Mutating a nanobody against the toxin RelE

The target, addiction module toxin RelE: MQVIFDDRGCKSFFKKYNRQKKIIKDLIEKAIVKEVTTGMTKIKLASRKRIKGQKIYEFRLNLGTIGSARIAFSVFKDQATIYFISKDIEKASFSKAFEKILR

The starting nanobody, numbered sequentially along its chain: EVQLVESGGGLVQPGGSLRLSCAASGRTDDLYLMGWFRQAPGKGRELVASILLYSGSKYYPDSVEGRFTISRDNAKRMVYLQMNSLRAEDTAVYYCAAAGGDLSLPAYAYWGQGTQVTVSS

Modelled complex:
């Protein structure tokens, strides 16, 4: 699966965790592949809004030594786009921060 | 508008092998994910293998890892499940399933009729 990170929601996170960037990207890719292939059982809508007509989902995942995070993403034809990453694992706070990125 | 047809089920002894096939027909251009599920009597369906059709990335639960292998032939619109070292607990109806188009819930929207696999002495 090809995984693309959108700069608007992901750039600051990777700037803060620059030394772990490669490992974090690998962990996110593996986690998304697992969720998609297992039928998306741990995934919920991140917003009522769509991006390019696609639903946006979110879930909490373990990023190894930096701990847990949440991501907002979409999938189309074996391509996943990550729109937002945050260490704020509480859903309400995460959703509020994500909506600021969406405007 | 996608049809899935399983074949290759049957009776096999413990420790034996069996190969299941799934033929996809109809509007298959949008398919990106195919998998195998099984359902034993009195139990829910469980995923036993899946493959992302574009990348070839595969998933197996721990119960079958190392024993089952999923593969694809995109030109023939076929997906296969090789089952080795079969055990009595592998006895179930095996279903082929597929996902296509936009990501949705539930992800697997298309299902075959199933093929019986029985592992018995």
């Amino acid at each position: 699966m090809q995984v693309i990170f959108d700069d608007r929601g992901c750039k600051s996170f990777f700037k803060k965790y620059n030394r772990q960037k490669k490992i974090i990207k690998d962990l996110i890719e593996k986690a998304i592949v697992k969720e998609v292939t297992t039928g998306m059982t741990k995934i919920k809508l991140a917003s009522r809004k769509r991006i390019k007509g696609q639903k946006i989902y979110e879930f909490r995942l373990n990023l190894g030594t930096i701990g847990s995070a949440r991501i907002a993403f979409s999938v189309f034809k074996d391509q996943a786009t990550i729109y937002f990453i945050s260490k704020d694992i509480e859903k309400a706070s995460f959703s509020k921060a994500f909506e600021k990125i969406l405007r | 508008e996608v049809q899935l047809v399983e074949s290759g089920g049957g009776l096999v002894q413990p420790g034996g092998s069996l190969r299941l096939s799934c033929a996809a027909s109809g509007r298959t251009d949008d398919l990106y994910l195919m998998g195998w599920f099984r359902q034993a009597p009195g139990k829910g369906r469980e995923l036993v293998a899946s493959i992302l059709l574009y990348s070839g990335s595969k998933y197996y639960p721990d119960s079958v890892e190392g024993r089952f292998t999923i593969s694809r032939d995109n030109a023939k619109r076929m997906v296969y499940l090789q089952m080795n070292s079969l055990r009595a607990e592998d006895t179930a109806v095996y279903y082929c399933a597929a996902a296509g188009g936009d990501l949705s819930l539930p992800a697997y929207a298309y299902w075959g009729q199933g093929t019986q696999v029985t592992v018995s002495s």

All structures and effects described here were computed, and none has been confirmed by experiment.

1. Carrying S55D and L105K, the binder was predicted to bind less well than the running best, here the starting design. Ser55 in CDR2 had hydrogen-bonded with the target's Met1 and Asp78, while Leu105 in CDR3 had packed against its Met40 and Tyr57. The candidate had no reliable pose. An aspartate beside Asp78 might be repelled, but either mutation could have been responsible.

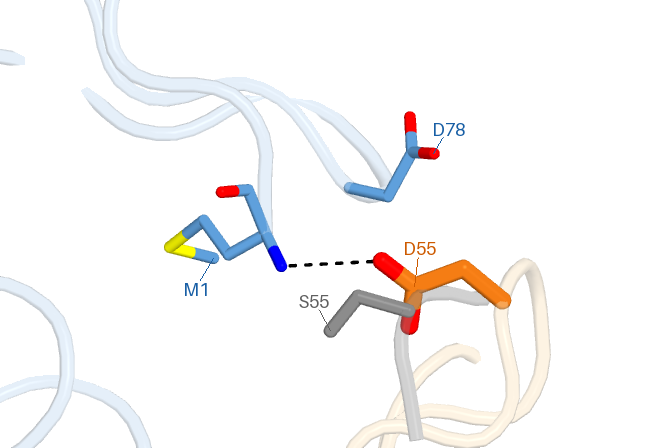
S55D near target Met1 and Asp78, with the old side chain gray, the new one orange and target residues blue. Throughout, dashed lines are the polar contacts of just the one model drawn; the description keeps to bonds found in a majority of the models.

2. The variant with Y59I and L105F was expected to associate less readily than the running best. Tyr59 in CDR2 had rested on the target's Thr38, and Leu105 on its Met40 and Tyr57. Both replacements were hydrophobic but differently shaped, and without a dependable pose their effects could not be separated.

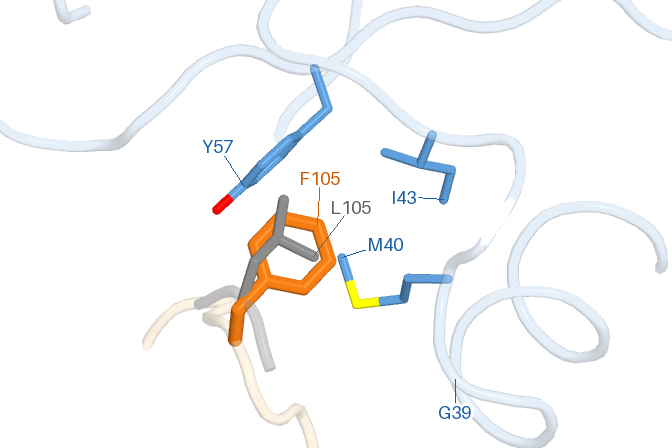
L105F with target Gly39, Met40, Ile43 and Tyr57.

3. Swapped into the running best, Y108L impaired predicted binding. Tyr108 in CDR3 had hydrogen-bonded to the backbone of the target's Thr37 and lain against Thr37 and Gly39. Leucine has neither a hydroxyl nor a flat ring, which may explain why the binder could no longer be placed with confidence.

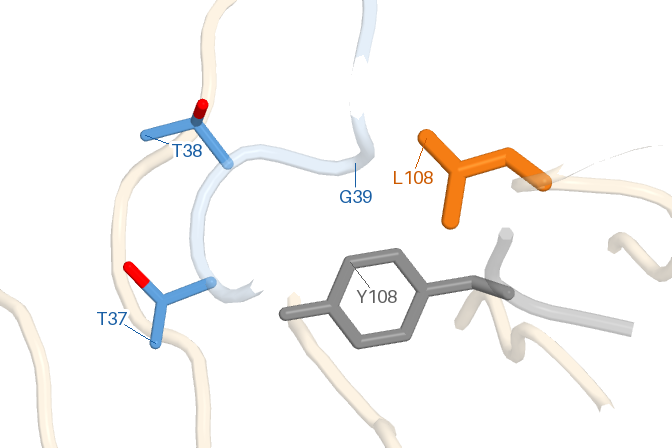
Y108L with target Thr37, Thr38 and Gly39.

4. According to the structural model, L52Y with Y54F decreased binding. In CDR2, Leu52 had nestled among the target's Met1, Val33 and Thr37, and Tyr54 had leaned on its Asp78. One mutation brought a hydroxyl to a largely nonpolar patch and the other removed one near an acid. The pose was too uncertain to show which mattered.

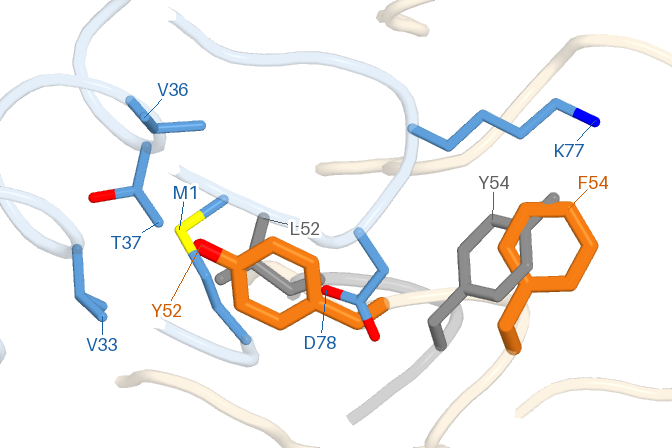
L52Y and Y54F with target Met1, Val33, Thr37 and Asp78.

5. If L52R and S57N were made, binding would probably be compromised. Ser57 in CDR2 had only grazed the target's Met1 and Val33, whereas Leu52 had packed against both. Burying an arginine's charge there could be costly, although no trustworthy pose emerged and the asparagine may have contributed.

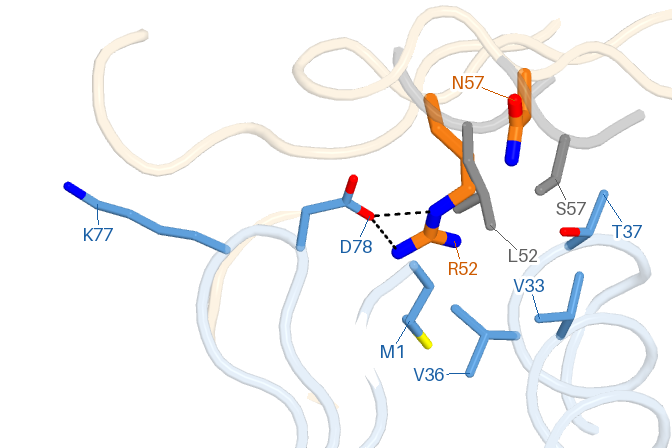
L52R and S57N with target Met1, Val33, Val36 and Thr37.

6. Introducing Y32K lowered the binder's predicted affinity. Tyr32 in CDR1 had packed against the target's Lys77. A lysine would put one positive charge beside another, a plausible penalty, though the candidate gave no firm pose in which to check it.

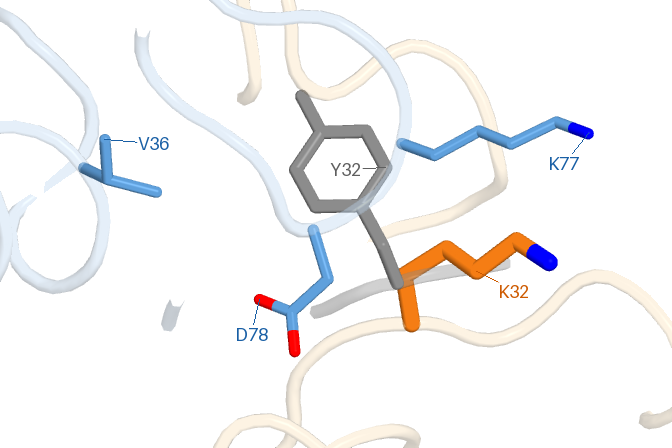
Y32K with target Val36, Lys77 and Asp78.

7. With D102T, the binder was essentially unchanged in predicted binding. Asp102 in CDR3 had brushed several target residues, including Arg50, Gln54 and Lys55, while threonine brushed only Gln54. Despite its basic neighbours, the acid apparently contributed little. The starting design remained the running best.

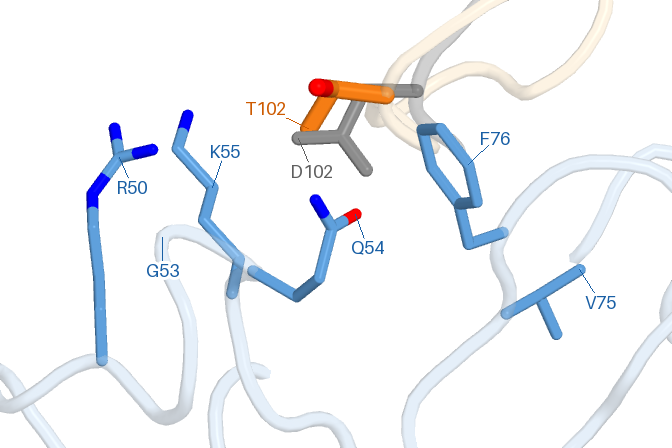
D102T with target Arg50, Gln54, Lys55 and Phe76.

8. The Y108R variant was predicted to associate less readily than the running best and had no convincing pose. Arginine can donate hydrogen bonds, but it is flexible and charged. It probably could not reproduce the way tyrosine both covered the target's Thr37 and Gly39 and reached the Thr37 backbone.

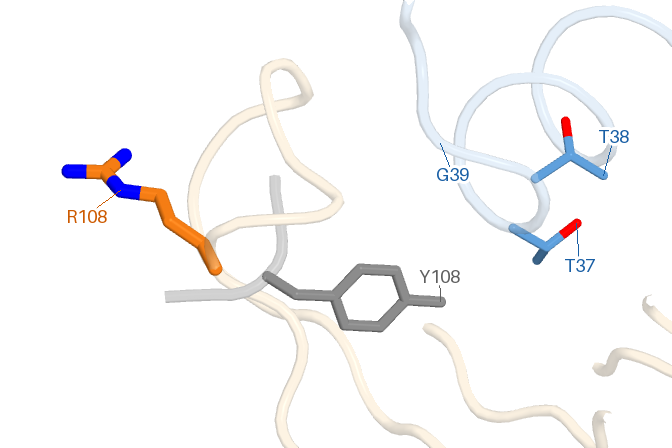
Y108R with target Thr37, Thr38 and Gly39.

9. Placed in the running best, Y59F and L103R did not appreciably alter predicted binding. Phe59 kept the contact with the target's Thr38 and added Thr37. In CDR3, Leu103 had packed against the target's Met40, Tyr57 and Val75, but arginine found no stable partner. The binder's Pro106 moved onto Met40 and Tyr57, perhaps compensating, while its Ala107 left the target's Gly39. Neither mutation was kept.

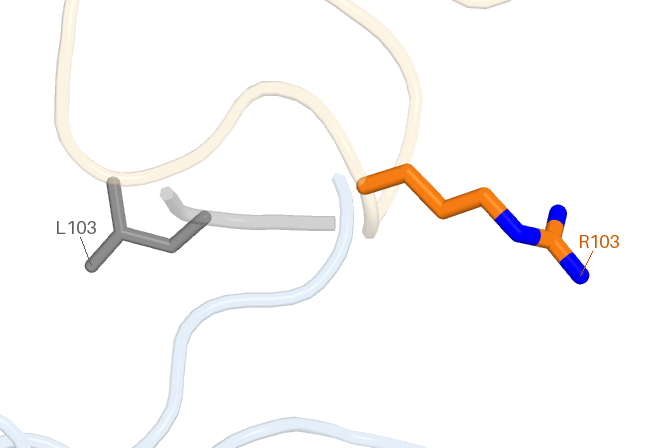
L103R, with the old binder laid onto the new pose and no target residue close enough to draw.

10. In the model, Y54L with L105W left binding about the same. Leu54 still packed on the target's Asp78 and made a backbone hydrogen bond to it. Trp105 kept the target's Met40 but exchanged Tyr57 for Ile43. Elsewhere, CDR2 gained contacts with the target's Met1 and Thr37, while Tyr108 lost its Gly39 contact. Gains and losses seemed to cancel, and the running best stayed.

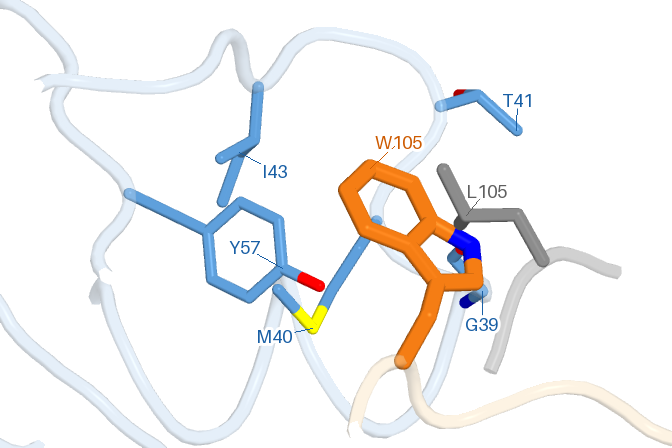
L105W with target Met40, Ile43 and Tyr57, the old binder laid onto the new pose.

11. Were Y32G and L52F made, binding would probably be improved. Gly32 gave up tyrosine's packing on the target's Lys77 and only skimmed Asp78. Phe52 retained leucine's contacts with the target's Met1, Val33 and Thr37 and extended to Val36 and Asp78. The binder's Leu47 and Ser50 also settled onto Thr37, although Tyr59 left the target's Thr38 and Leu103 stopped packing on its Tyr57. A larger nonpolar ring plausibly filled the patch better, but credit belonged to the pair, which became the running best.

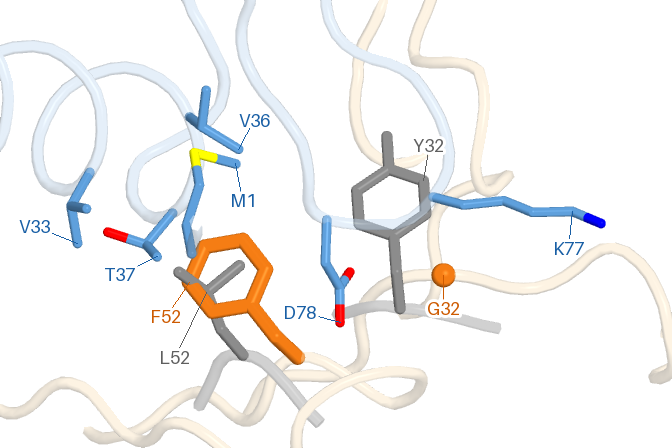
L52F and Y32G with target Met1, Val33, Val36, Thr37, Lys77 and Asp78.

12. Introducing L103P reduced predicted affinity. Leu103 had been packing on the target's Val36, Met40 and Val75, with a backbone hydrogen bond to Tyr57; proline touched only Phe76. The backbone bonds from binder Gly101 to target Lys77 and from binder Tyr54 to target Asp78 also disappeared. Since arginine had been tolerated here in an earlier pair, proline's constraint on the loop may have mattered more than the lost packing.

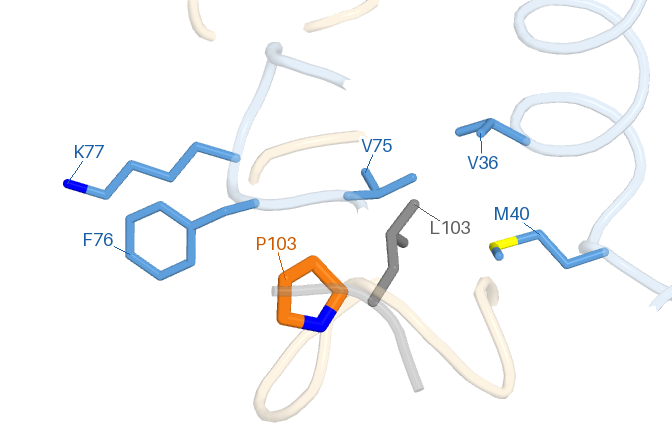
L103P with target Val36, Met40, Val75 and Phe76.

13. Carrying Y108P, the binder was greatly impaired in predicted binding and could not be positioned reliably. Proline offered no substitute for tyrosine's hydrogen bond to the target's Thr37 or its broad contact with Thr37 and Gly39. It may also have distorted CDR3.

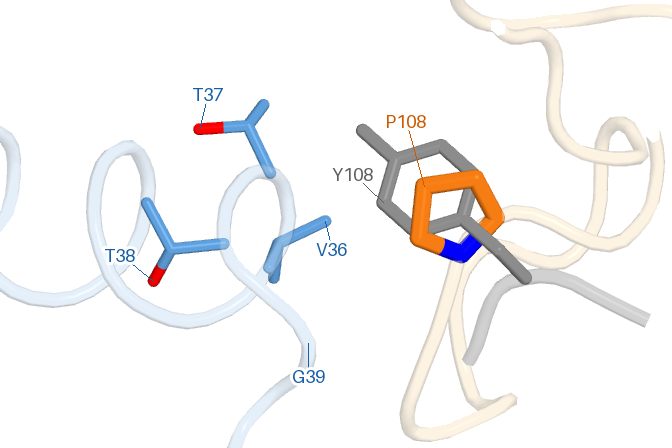
Y108P with target Val36, Thr37, Thr38 and Gly39.

14. The L105S variant was expected to associate more readily than the running best. Like leucine, serine packed against the target's Met40 and Tyr57, but it added a hydrogen bond to the Met40 backbone and another from its own backbone to Tyr57. The binder's Ala107 gained a backbone bond with the target's Gly39, while Leu33 in CDR1 lost touch with Thr37. A small polar side chain seemingly let the loop lie close enough to make these bonds. The mutation was carried forward.

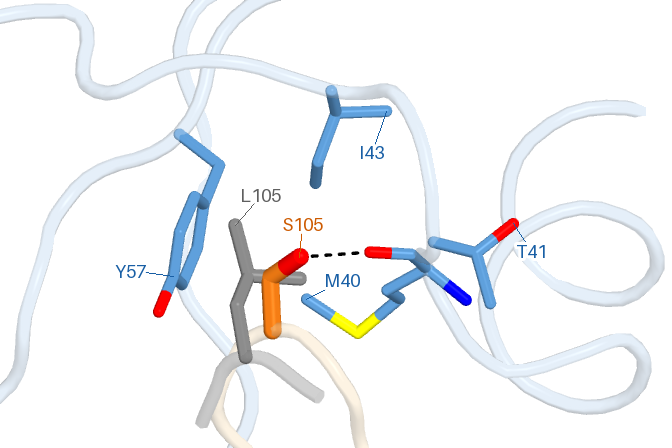
L105S with target Met40, Thr41, Ile43 and Tyr57.

15. Swapped into the running best, Y108N severely impaired predicted binding, leaving no credible pose. Asparagine can form hydrogen bonds, but it is probably too short to reach the target's Thr37 backbone as tyrosine did. Together with leucine, arginine and proline, it suggested that the position needed tyrosine's particular combination of ring, reach and hydroxyl.

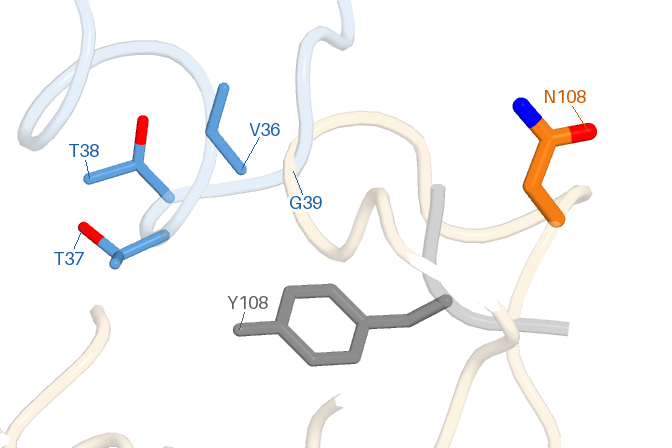
Y108N with target Thr37, Thr38 and Gly39, the variant laid onto the earlier design's pose.

16. According to the model, S55Y with P106K decreased binding. Tyr55 kept the backbone hydrogen bond to the target's Asp78 but replaced serine's side-chain bond with packing. Pro106 in CDR3 had lightly touched the target's Gly39, Met40 and Thr41, and lysine made no lasting contact. Binder residues Gly101, Asp102 and Ser105 also lost interactions with the target's Lys77, Phe76 and Met40, respectively. Either mutation might have loosened the loop.

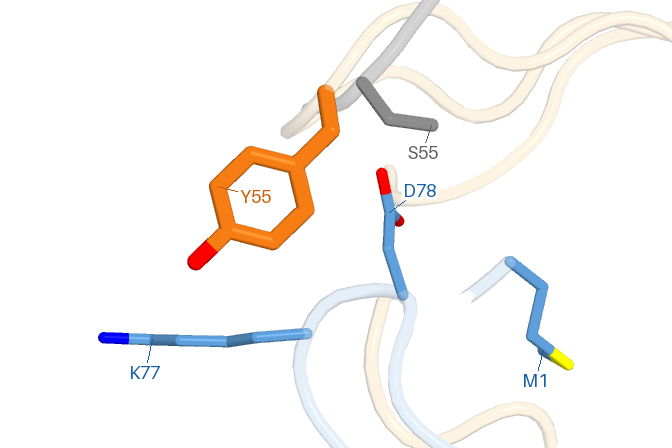
S55Y with target Met1, Lys77 and Asp78.

17. If Y54P and S104P were made, binding would probably be badly compromised. Tyr54 had packed on the target's Lys77 and Asp78 and bonded to Asp78 through its backbone. Ser104 in CDR3 had merely skirted the target's Met40, Lys55 and Tyr57. Prolines could have bent both loops out of register, but no usable pose emerged to apportion the loss.

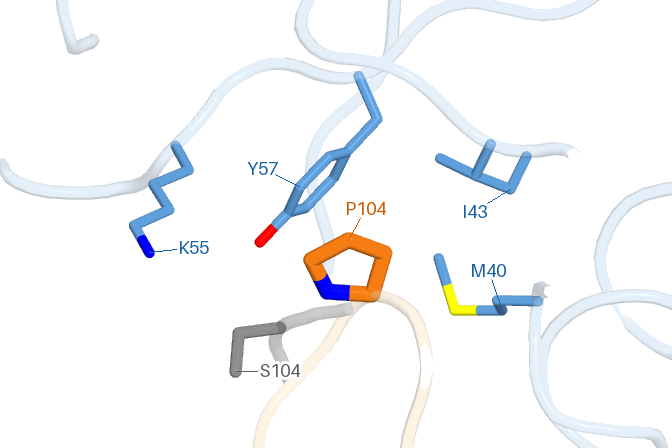
S104P with target Met40, Ile43, Lys55 and Tyr57.

18. Introducing S104R greatly raised the binder's predicted affinity. Where serine had made only glancing contacts, arginine lay near the target's Arg50 and Lys55, an arrangement of like charges that would normally be unfavorable. The binder's Leu33 regained its packing on the target's Thr37, but the contacts did not explain so large a gain. This candidate became the running best.

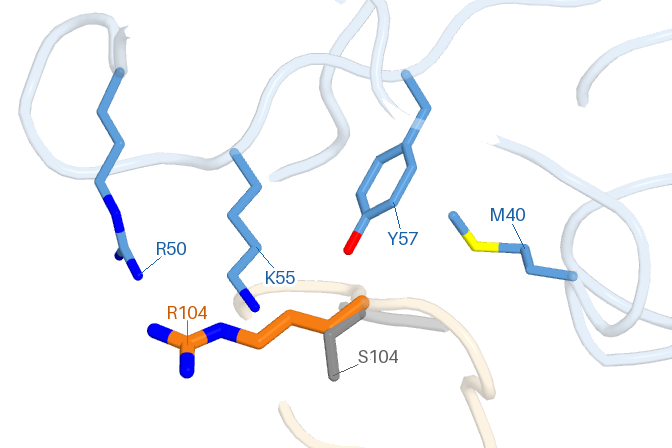
S104R with target Met40, Arg50, Lys55 and Tyr57.

19. Carrying Y54G, the binder was strongly impaired in predicted binding. Glycine held none of tyrosine's contacts with the target's Lys77 and Asp78. The binder's Ser55 also stopped packing on Asp78, and its Leu33 came away from the target's Val36 and Thr37. Given that leucine had been tolerated in an earlier pair, a substantial side chain here probably helped to seat the neighbouring residues.

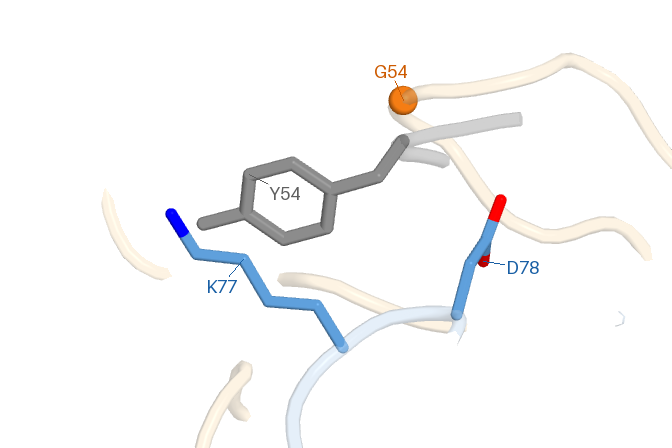
Y54G with target Lys77 and Asp78.

The best design overall was candidate 18, which combined Y32G, L52F, L105S and S104R. It had a confident modelled interface and was predicted to bind far better than the starting design.

Its sequence: EVQLVESGGGLVQPGGSLRLSCAASGRTDDLGLMGWFRQAPGKGRELVASIFLYSGSKYYPDSVEGRFTISRDNAKRMVYLQMNSLRAEDTAVYYCAAAGGDLRSPAYAYWGQGTQVTVSS

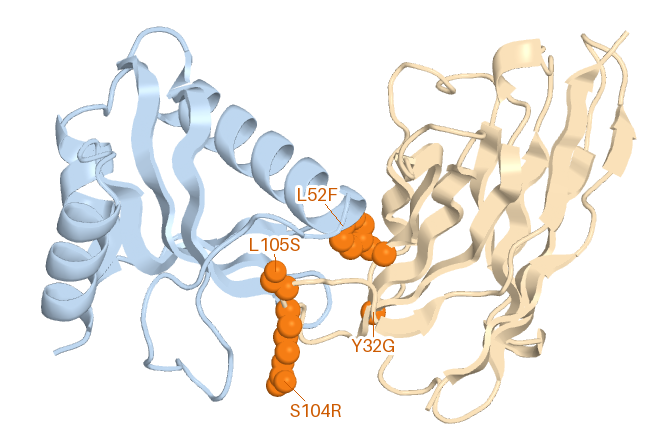
The final complex, with the target pale blue, the binder pale orange and side chains that differ from the start as orange spheres.

The predictions favored a binder that covered the target's helical stretch from Val33 to Thr38 and hydrogen-bonded to the backbone nearby. Binder Tyr108 did both jobs, at the target's Thr37 and Gly39, and every replacement tried was unfavorable. Position 52 appeared to suit a nonpolar side chain against the target's Met1, Val36 and Thr37, with phenylalanine favored when paired with Gly32. Binder Leu33, Leu47, Ser50 and Tyr59 completed the packing around Thr37.

At the target's Lys77 and Asp78, the predictions favored a bulky residue at binder position 54 and a hydrogen-bonding serine at 55. In CDR3, they favored a small hydroxyl-bearing side chain at 105 against the target's Met40 and Tyr57, supported by backbone bonds from Gly101, Leu103 and Ala107. Arginine at 104 was strongly favored, for reasons that remained unclear.

The mutations to avoid, on these predictions, were lysine at 32, glycine at 54, proline at 103 and the loss of tyrosine at 108. Tyrosine or arginine at 52, aspartate or tyrosine at 55, and proline at 54 or 104 were also suspect, although each was tried only alongside another mutation.